# Mutating a minibinder against a Bacillota restriction endonuclease

The target is a restriction endonuclease from Bacillota.

Target sequence: MSNAWLVRPEPHNINRITEFRDNNIIAIGWPNLDDLSHCSRETIKAKLKEPPYEYKSLKLGNAYATIDIFVNKMHVGDLVLVPNGSDIYFGRITSDYFYDRKFSSGQMGYPHQRNIDWLSNVSRTDLSMPLRKSLKVHRTVANLDKHFIEIDTLAKGEIYDEIIDQKSRTDNVENIVSVGYPLRHNFNVKFTIPKDTTKEEVERFSKFISTLYFNN

Starting minibinder: MDEKVLVVFKKEDDGDINASFVLFKKDGSKEKDKMTFTNEEELEDYLEDLSKDYPVEPIEEENGEIKREIKKGFKEFKGINFKDIKLED

Predicted complex (target, then binder):
Amino acid sequence: MSNAWLVRPEPHNINRITEFRDNNIIAIGWPNLDDLSHCSRETIKAKLKEPPYEYKSLKLGNAYATIDIFVNKMHVGDLVLVPNGSDIYFGRITSDYFYDRKFSSGQMGYPHQRNIDWLSNVSRTDLSMPLRKSLKVHRTVANLDKHFIEIDTLAKGEIYDEIIDQKSRTDNVENIVSVGYPLRHNFNVKFTIPKDTTKEEVERFSKFISTLYFNN
Amino acid sequence: MDEKVLVVFKKEDDGDINASFVLFKKDGSKEKDKMTFTNEEELEDYLEDLSKDYPVEPIEEENGEIKREIKKGFKEFKGINFKDIKLED
Repeated sequence: MSNAWLVRPEPHNINRITEFRDNNIIAIGWPNLDDLSHCSRETIKAKLKEPPYEYKSLKLGNAYATIDIFVNKMHVGDLVLVPNGSDIYFGRITSDYFYDRKFSSGQMGYPHQRNIDWLSNVSRTDLSMPLRKSLKVHRTVANLDKHFIEIDTLAKGEIYDEIIDQKSRTDNVENIVSVGYPLRHNFNVKFTIPKDTTKEEVERFSKFISTLYFNN
Repeated sequence: MDEKVLVVFKKEDDGDINASFVLFKKDGSKEKDKMTFTNEEELEDYLEDLSKDYPVEPIEEENGEIKREIKKGFKEFKGINFKDIKLED
């Protein structure tokens, strides 16, 4: 199951939208942390307590929570929304977390990266009001899964209609019948079908199934 | 004086959890912060990690009211008007 994430384009407080787009990456800051591959949340927290960061108090919690998401919770195939002013860029993560020392200087500031396949982009005003509200959170990286359908739709270059989406979700929950068919010993075929499926639709579905074949 | 954290959180209709944090420092000053969590598991994980460094009192707010009594170890917070606690950005 894929997730959707907000990633702001300002690692180390420098806007890097151009570098993100040109190099097909997303990144976070904290350039003085070395490679975080295989680092647990606890290890990341411990590293932030040491020089040069020496984080204390509530600042520590916000920092390692952000880093932990980027390093440990994002996966290949997840969607990313990157806002830059009125422009909203959609992408799909294509790599595990990696560290690139080339970008670790204080002037670069973004050595902690993931590769991204850039998809569509839209204006901020093309987003639904709920999604726009979620983009106002005070976090550099945040989960956007509750908006996954909208984000996935827009990332494909399609038009999102909140009313149709709500109706479709309601229809999927209330108007579906689950069917099980024992194909063979220890294997059941399971599928869902609309409650109002007509006899004609059932006949076409049956004929479609009979046309399936696999190369020998 | 021991450092302690009070967390007042509110579950929103959309599933977000808005949390306000107050750290009571040794010198008597207060540090404030706020954070939005996307679900209860994220909040619980965050509070578990925070509790390794500080005693933590999480209090749920519903309709502007605190749902449960503050634990004994946080008695000095009794009488604080939680509706007046604000976090600065």

Every structure and effect described here is computed from a model of the complex, not measured.

## Asp16→Thr and Asp33→Thr

Once Asp16→Thr and Asp33→Thr are made, the binder is predicted to grip far more loosely than the starting sequence, which remains the working design. Binder Asp16, on strand 2, forms a salt bridge with target Lys146, while Asp33, on strand 3, rests against target Leu58 and hydrogen-bonds to target Asn62. Threonine removes a negative charge at each site. The variant cannot be placed reliably on the target, and neither mutation can be blamed alone.

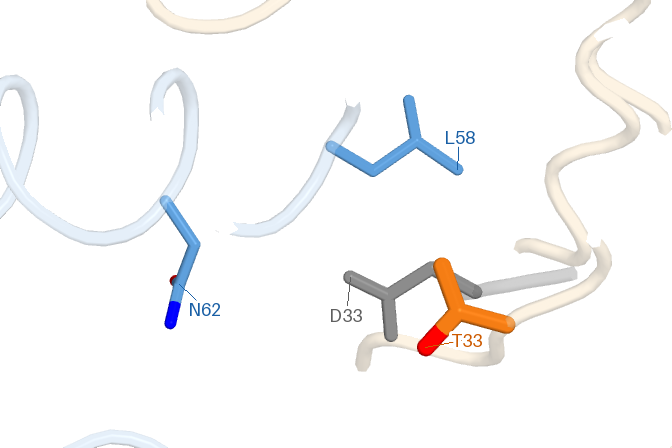
Asp33→Thr near target Leu58 and Asn62, with the old side chain gray, the new one orange and target residues blue. In every panel, a dashed line is a polar contact in that particular model; the text goes by what most predictions agree on, which may be fewer bonds.

## Thr36→Arg

The predicted call on Thr36→Arg is that it reduces binding, so threonine stays. From strand 3, binder Thr36 touches target Val137 and uses its backbone to hydrogen-bond to target Arg139. The variant has no dependable modelled position, but a long, positive side chain may fit poorly so near a target arginine.

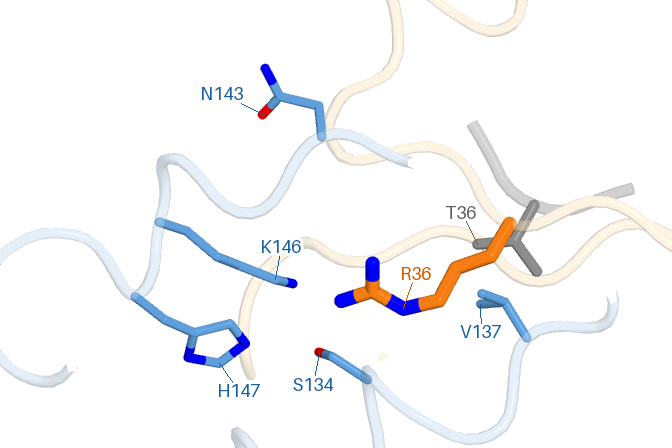
Thr36→Arg with target Ser134, Val137, Asn143, Lys146 and His147.

## Glu31→Phe

For Glu31→Phe, the model reports severely impaired binding, and the mutation is dropped. Binder Glu31, on strand 3, lies against target Leu58 and hydrogen-bonds to its backbone and to target Ser57. Phenylalanine could cover a leucine, but its ring cannot replace those bonds, which may be why no convincing complex emerges.

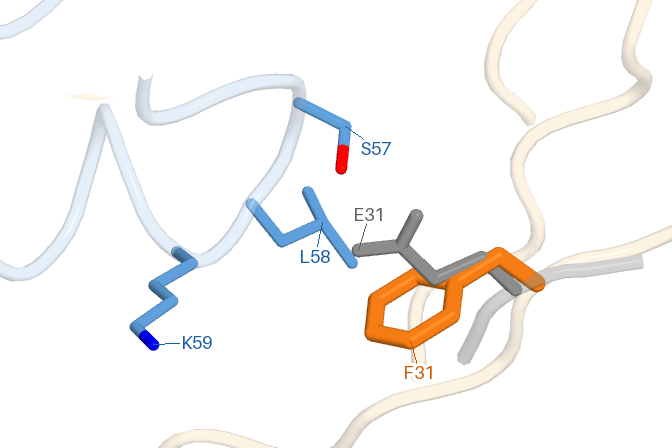
Glu31→Phe beside target Ser57, Leu58 and Lys59.

## Asp53→Tyr

With Asp53→Tyr, predicted binding goes down sharply, leaving the working design unchanged. Binder Asp53, on helix 1, makes a salt bridge with target Lys45. Where the tyrosine would sit is uncertain, but a bulky neutral ring is probably a poor substitute for a small acid facing a positive charge.

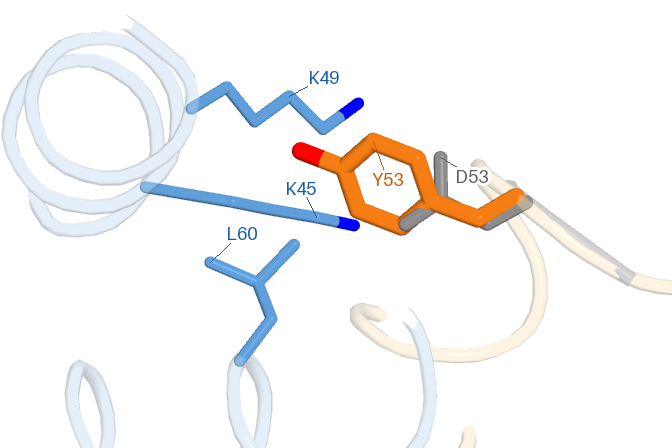
Asp53→Tyr, with the variant laid onto the earlier design's pose, near target Lys45, Lys49 and Leu60.

## Tyr46→Phe

Once Tyr46→Phe is made, the binder is expected to hold the target more loosely, so tyrosine is retained. Binder Tyr46, on helix 1, lies over target Gly61 and Ala65 and hydrogen-bonds to the backbone of target Asn62. Phenylalanine lacks only the hydroxyl, which suggests that this group contributes, although the new arrangement is too uncertain to show how.

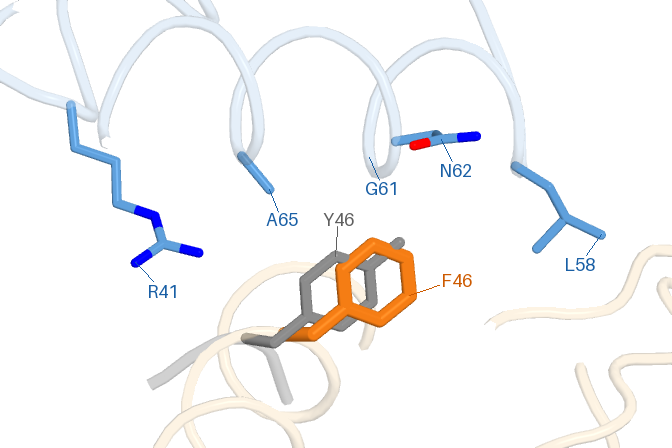
Tyr46→Phe among target Arg41, Leu58, Gly61, Asn62 and Ala65.

## Met35→Asn and Asp53→Tyr

The prediction for Met35→Asn with Asp53→Tyr is greatly reduced binding, and neither is kept. Binder Met35, on strand 3, leans on target Arg139, and asparagine offers a shorter, more polar side chain. The new contacts cannot be trusted. Since Asp53→Tyr is already very damaging alone, this variant says little about position 35.

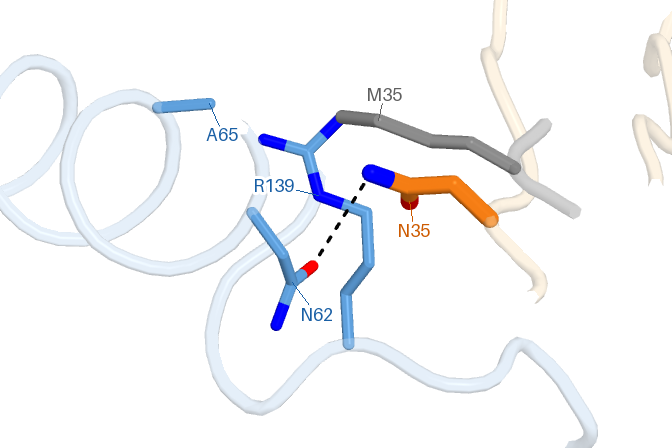
Met35→Asn near target Asn62, Ala65 and Arg139.

## Glu31→Val and Tyr54→Leu

For Glu31→Val with Tyr54→Leu, the model gives strongly impaired binding, so both are discarded. Binder Tyr54, in a loop, touches target Ser57 and hydrogen-bonds to its backbone, while binder Glu31 bonds to the same short stretch. The variant finds no clear placement. Valine and leucine cannot make side-chain hydrogen bonds, a plausible cause, though their separate effects are unknown.

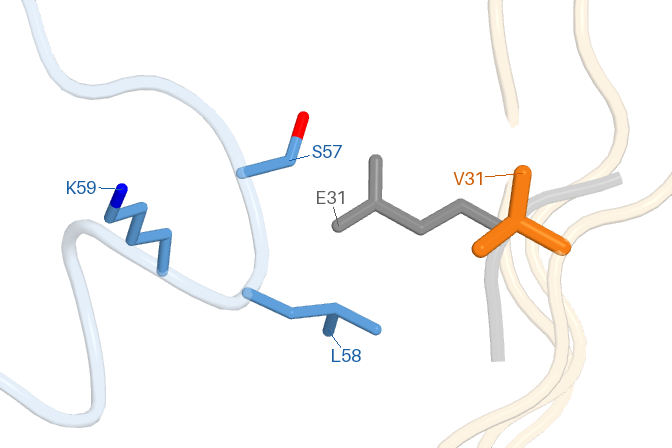
Glu31→Val beside target Ser57, Leu58 and Lys59.

## Lys34→Thr

With Lys34→Thr, predicted binding more or less stays put, and the working design keeps its lysine. Binder Lys34, on strand 3, only grazes target His138, and threonine makes no consistent contact. Side chains along a strand point in alternating directions, which may explain how a residue between two interface positions can matter so little.

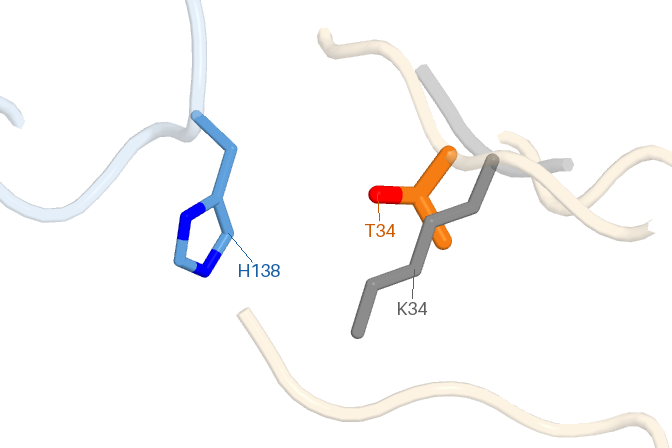
Lys34→Thr near target His138.

## Leu23→Ala

Once Leu23→Ala is made, the binder is predicted to grip more tightly, and this variant becomes the working design. On strand 2, binder Leu23 contacts target Ser57 and Leu58, whereas alanine reaches only Leu58. Losing a contact does not itself explain a gain. Perhaps the smaller side chain lets this part of the target settle more comfortably against the binder's sheet.

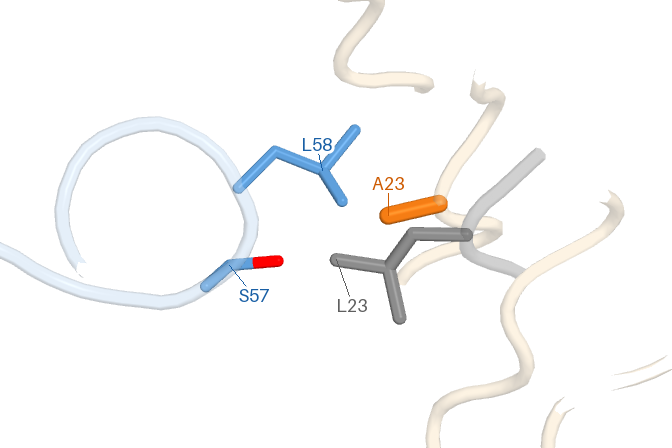
Leu23→Ala facing target Ser57 and Leu58.

## Thr38→Val

The predicted call on Thr38→Val is reduced binding, so it is not carried forward. Both residues touch target Asn143 from a binder loop, but valine has a methyl in place of the hydroxyl. Elsewhere, binder Glu42 loses its salt bridge to target Arg139. That loss may outweigh the new contacts, which include binder Asp14 and Asp16 settling against target Lys146.

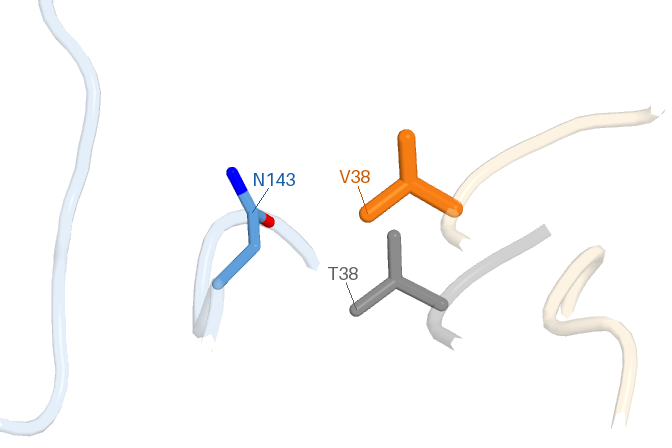
Thr38→Val next to target Asn143.

## Asp33→Ala and Asp49→Ser

For Asp33→Ala with Asp49→Ser, the model returns heavily impaired binding, and both aspartates stay. Binder Asp49, on helix 1, forms a salt bridge with target Arg41 and both touches and hydrogen-bonds to target Tyr64, though it also lies near the like-charged target Glu42. Serine would ease that repulsion but forfeit the bridge, and alanine cannot keep Asp33's bond to target Asn62. No reliable complex emerges, and either mutation could be responsible.

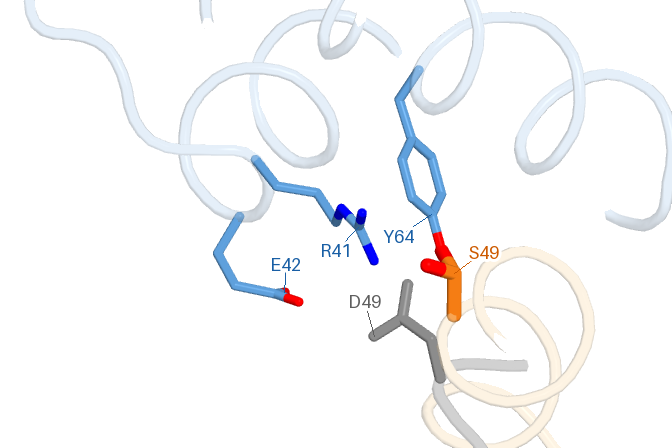
Asp49→Ser with target Arg41, Glu42 and Tyr64.

## Asp16→Leu and Met35→Gln

With Asp16→Leu and Met35→Gln, predicted binding goes up, and both join Ala23 in the working design. Binder position 16 trades its salt bridge with target Lys146 for packing against target Lys133 and Ser134. Binder Met35 lies against target Asn62 and Arg139, whereas glutamine's amide hydrogen-bonds to that arginine.

The whole binder also shifts. Its Phe37, Thr38 and Glu42 now meet target Arg139, Val137 and Ala142, respectively, while its Glu31 and Asp33 lose their bonds to target Ser57 and Asn62. The gain belongs to the pair, since neither mutation is tested alone.

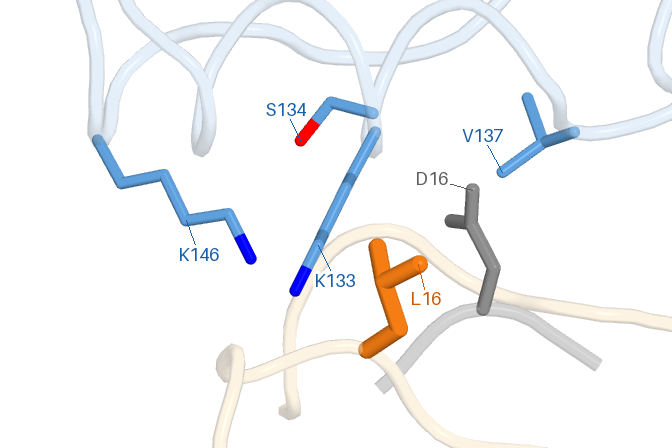
Asp16→Leu among target Lys133, Ser134, Val137 and Lys146.

## Asn39→Met

Once Asn39→Met is made, the binder is expected to hold on more tightly, so methionine enters the working design. Binder Asn39, in a loop, hydrogen-bonds to target Asn143. Methionine gives up that bond and lies across target Asn143, Asp145 and Lys146. Even polar residues have carbon atoms to pack against, and the long, flexible side chain probably benefits from covering them.

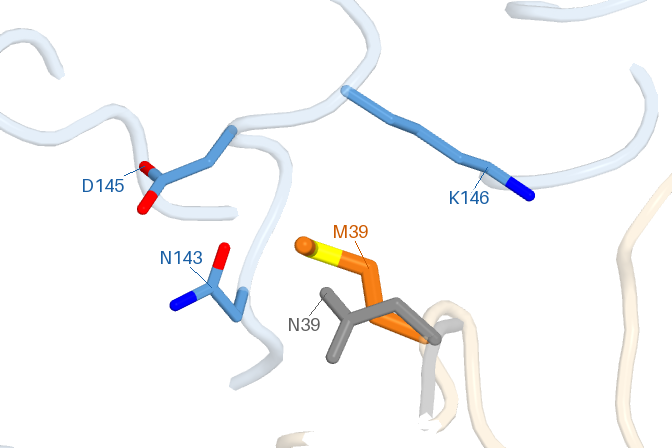
Asn39→Met beside target Asn143, Asp145 and Lys146.

## Met39→Asn and Asp53→Gln

The prediction for Met39→Asn with Asp53→Gln is much reduced binding, and neither is adopted. The first mutation undoes the preceding gain. The second neutralizes binder Asp53, which by now pairs with both target Arg41 and Lys45. The variant's placement is uncertain, and the result fits a need for negative charge at position 53 without isolating it.

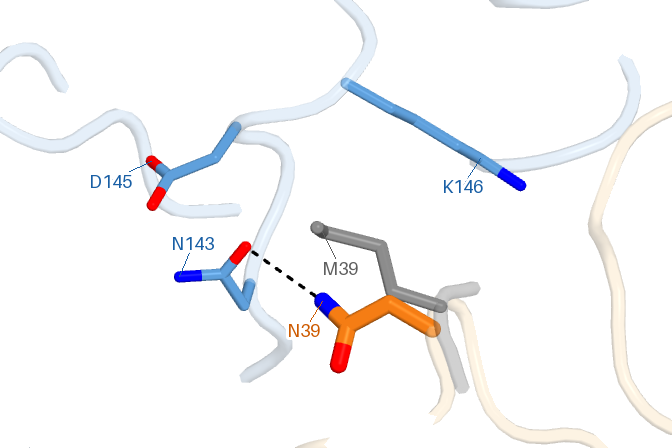
Met39→Asn beside target Asn143, Asp145 and Lys146.

## Thr38→Asn

For Thr38→Asn, the model shows greatly impaired binding, so threonine remains. Binder Thr38 touches target Val137, hydrogen-bonds to the backbone of target Asn143 and bonds through its own backbone to target Lys146. Asparagine keeps both bonds and adds one to target Ser134, but leaves Val137. Meanwhile, binder Leu16 loses contact with target Ser134, and binder Gln35 loses its bond to target Arg139. As with valine, the cost may lie in disturbing the neighbors.

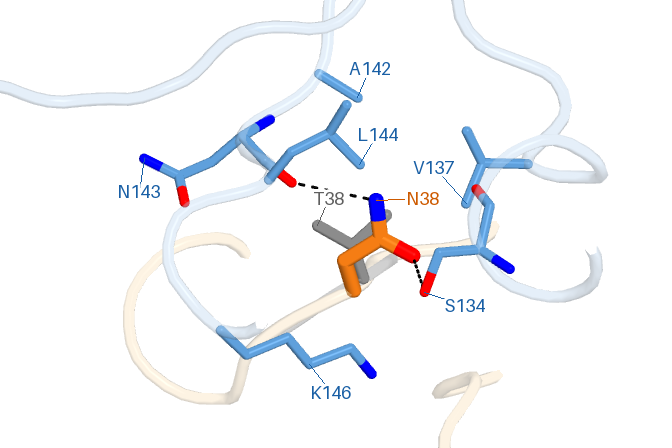
Thr38→Asn with target Ser134, Val137, Asn143 and Lys146.

## Val5→Met and Tyr46→Phe

With Val5→Met and Tyr46→Phe, predicted binding falls steeply, and the pair is set aside. Binder position 5, on strand 1, touches target Leu58 with either side chain. The ring at binder position 46 keeps target Gly61 and Asn62 but exchanges Ala65 for Leu58, while binder Ala23 and Glu31 lose their hold on that leucine. Crowding around Leu58 is a possible cause. Tyr46→Phe alone is unfavorable in an earlier design, but its share here is unknown.

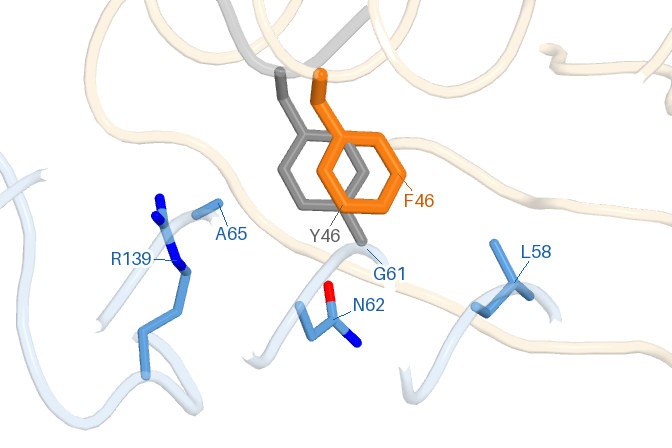
Tyr46→Phe among target Leu58, Gly61, Asn62, Ala65 and Arg139.

## Tyr46→Met

Once Tyr46→Met is made, the binder is predicted to grip far more loosely, so the working design keeps tyrosine. Its ring covers target Gly61, Asn62 and Ala65, whereas methionine only brushes target Leu58, Gly61 and Asn62. Other contacts rearrange too: binder Asp14 gains a salt bridge to target Lys133, but binder Glu3 and Val5 release target Ser57 and Leu58. A flat ring probably suits the shallow surface left by glycine and alanine better than a flexible chain does.

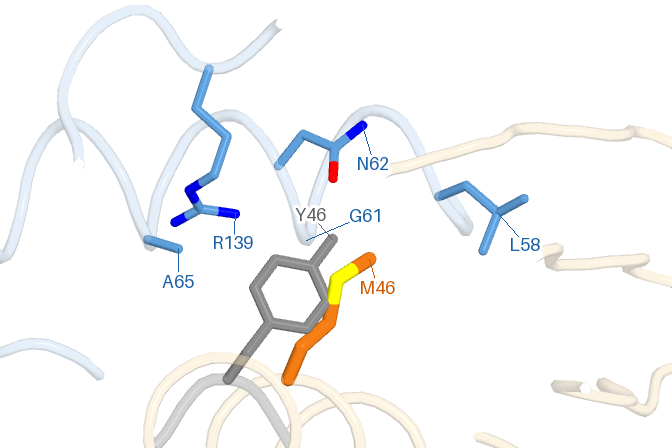
Tyr46→Met among target Leu58, Gly61, Asn62, Ala65 and Arg139.

## The design with Asp16→Leu, Leu23→Ala, Met35→Gln and Asn39→Met

The best design overall carries these four mutations. It is predicted to bind far better than the starting minibinder, and its interface is modelled with confidence.

Final sequence: MDEKVLVVFKKEDDGLINASFVAFKKDGSKEKDKQTFTMEEELEDYLEDLSKDYPVEPIEEENGEIKREIKKGFKEFKGINFKDIKLED

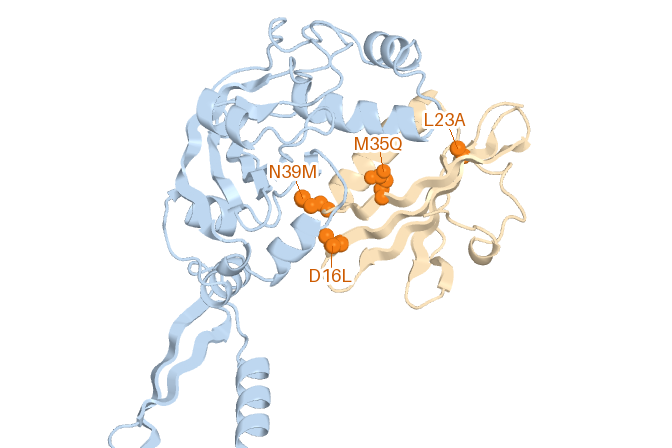
The whole final complex, with the target pale blue, the binder pale orange and side chains that differ from the start as orange spheres.

## What this target wants from a binder

Along binder helix 1, the predictions favor acids facing the target's positive charges. Asp49 and Asp53 pair with target Arg41 and Lys45, Glu42 with target Arg139, and Asp45 with target Lys73, though only Asp53 is mutated alone. On the same helix, position 46 favors tyrosine over phenylalanine or methionine.

Around target Ser57 and Leu58, the favored arrangement combines nonpolar packing from binder Val5, Phe21 and a small Ala23 with hydrogen bonds from binder Glu31. Along the target stretch from Lys133 to Lys146, the predictions favor binder Leu16 and Gln35 taken together, compact threonines at 36 and 38, and methionine at 39.

They argue against removing the acids that face target Arg41 and Lys45, making binder position 31 hydrophobic, putting arginine at 36, or replacing Thr38 or Tyr46. They also caution against judging a mutation by its own contacts, since it can gain a hydrogen bond while its neighbors lose theirs.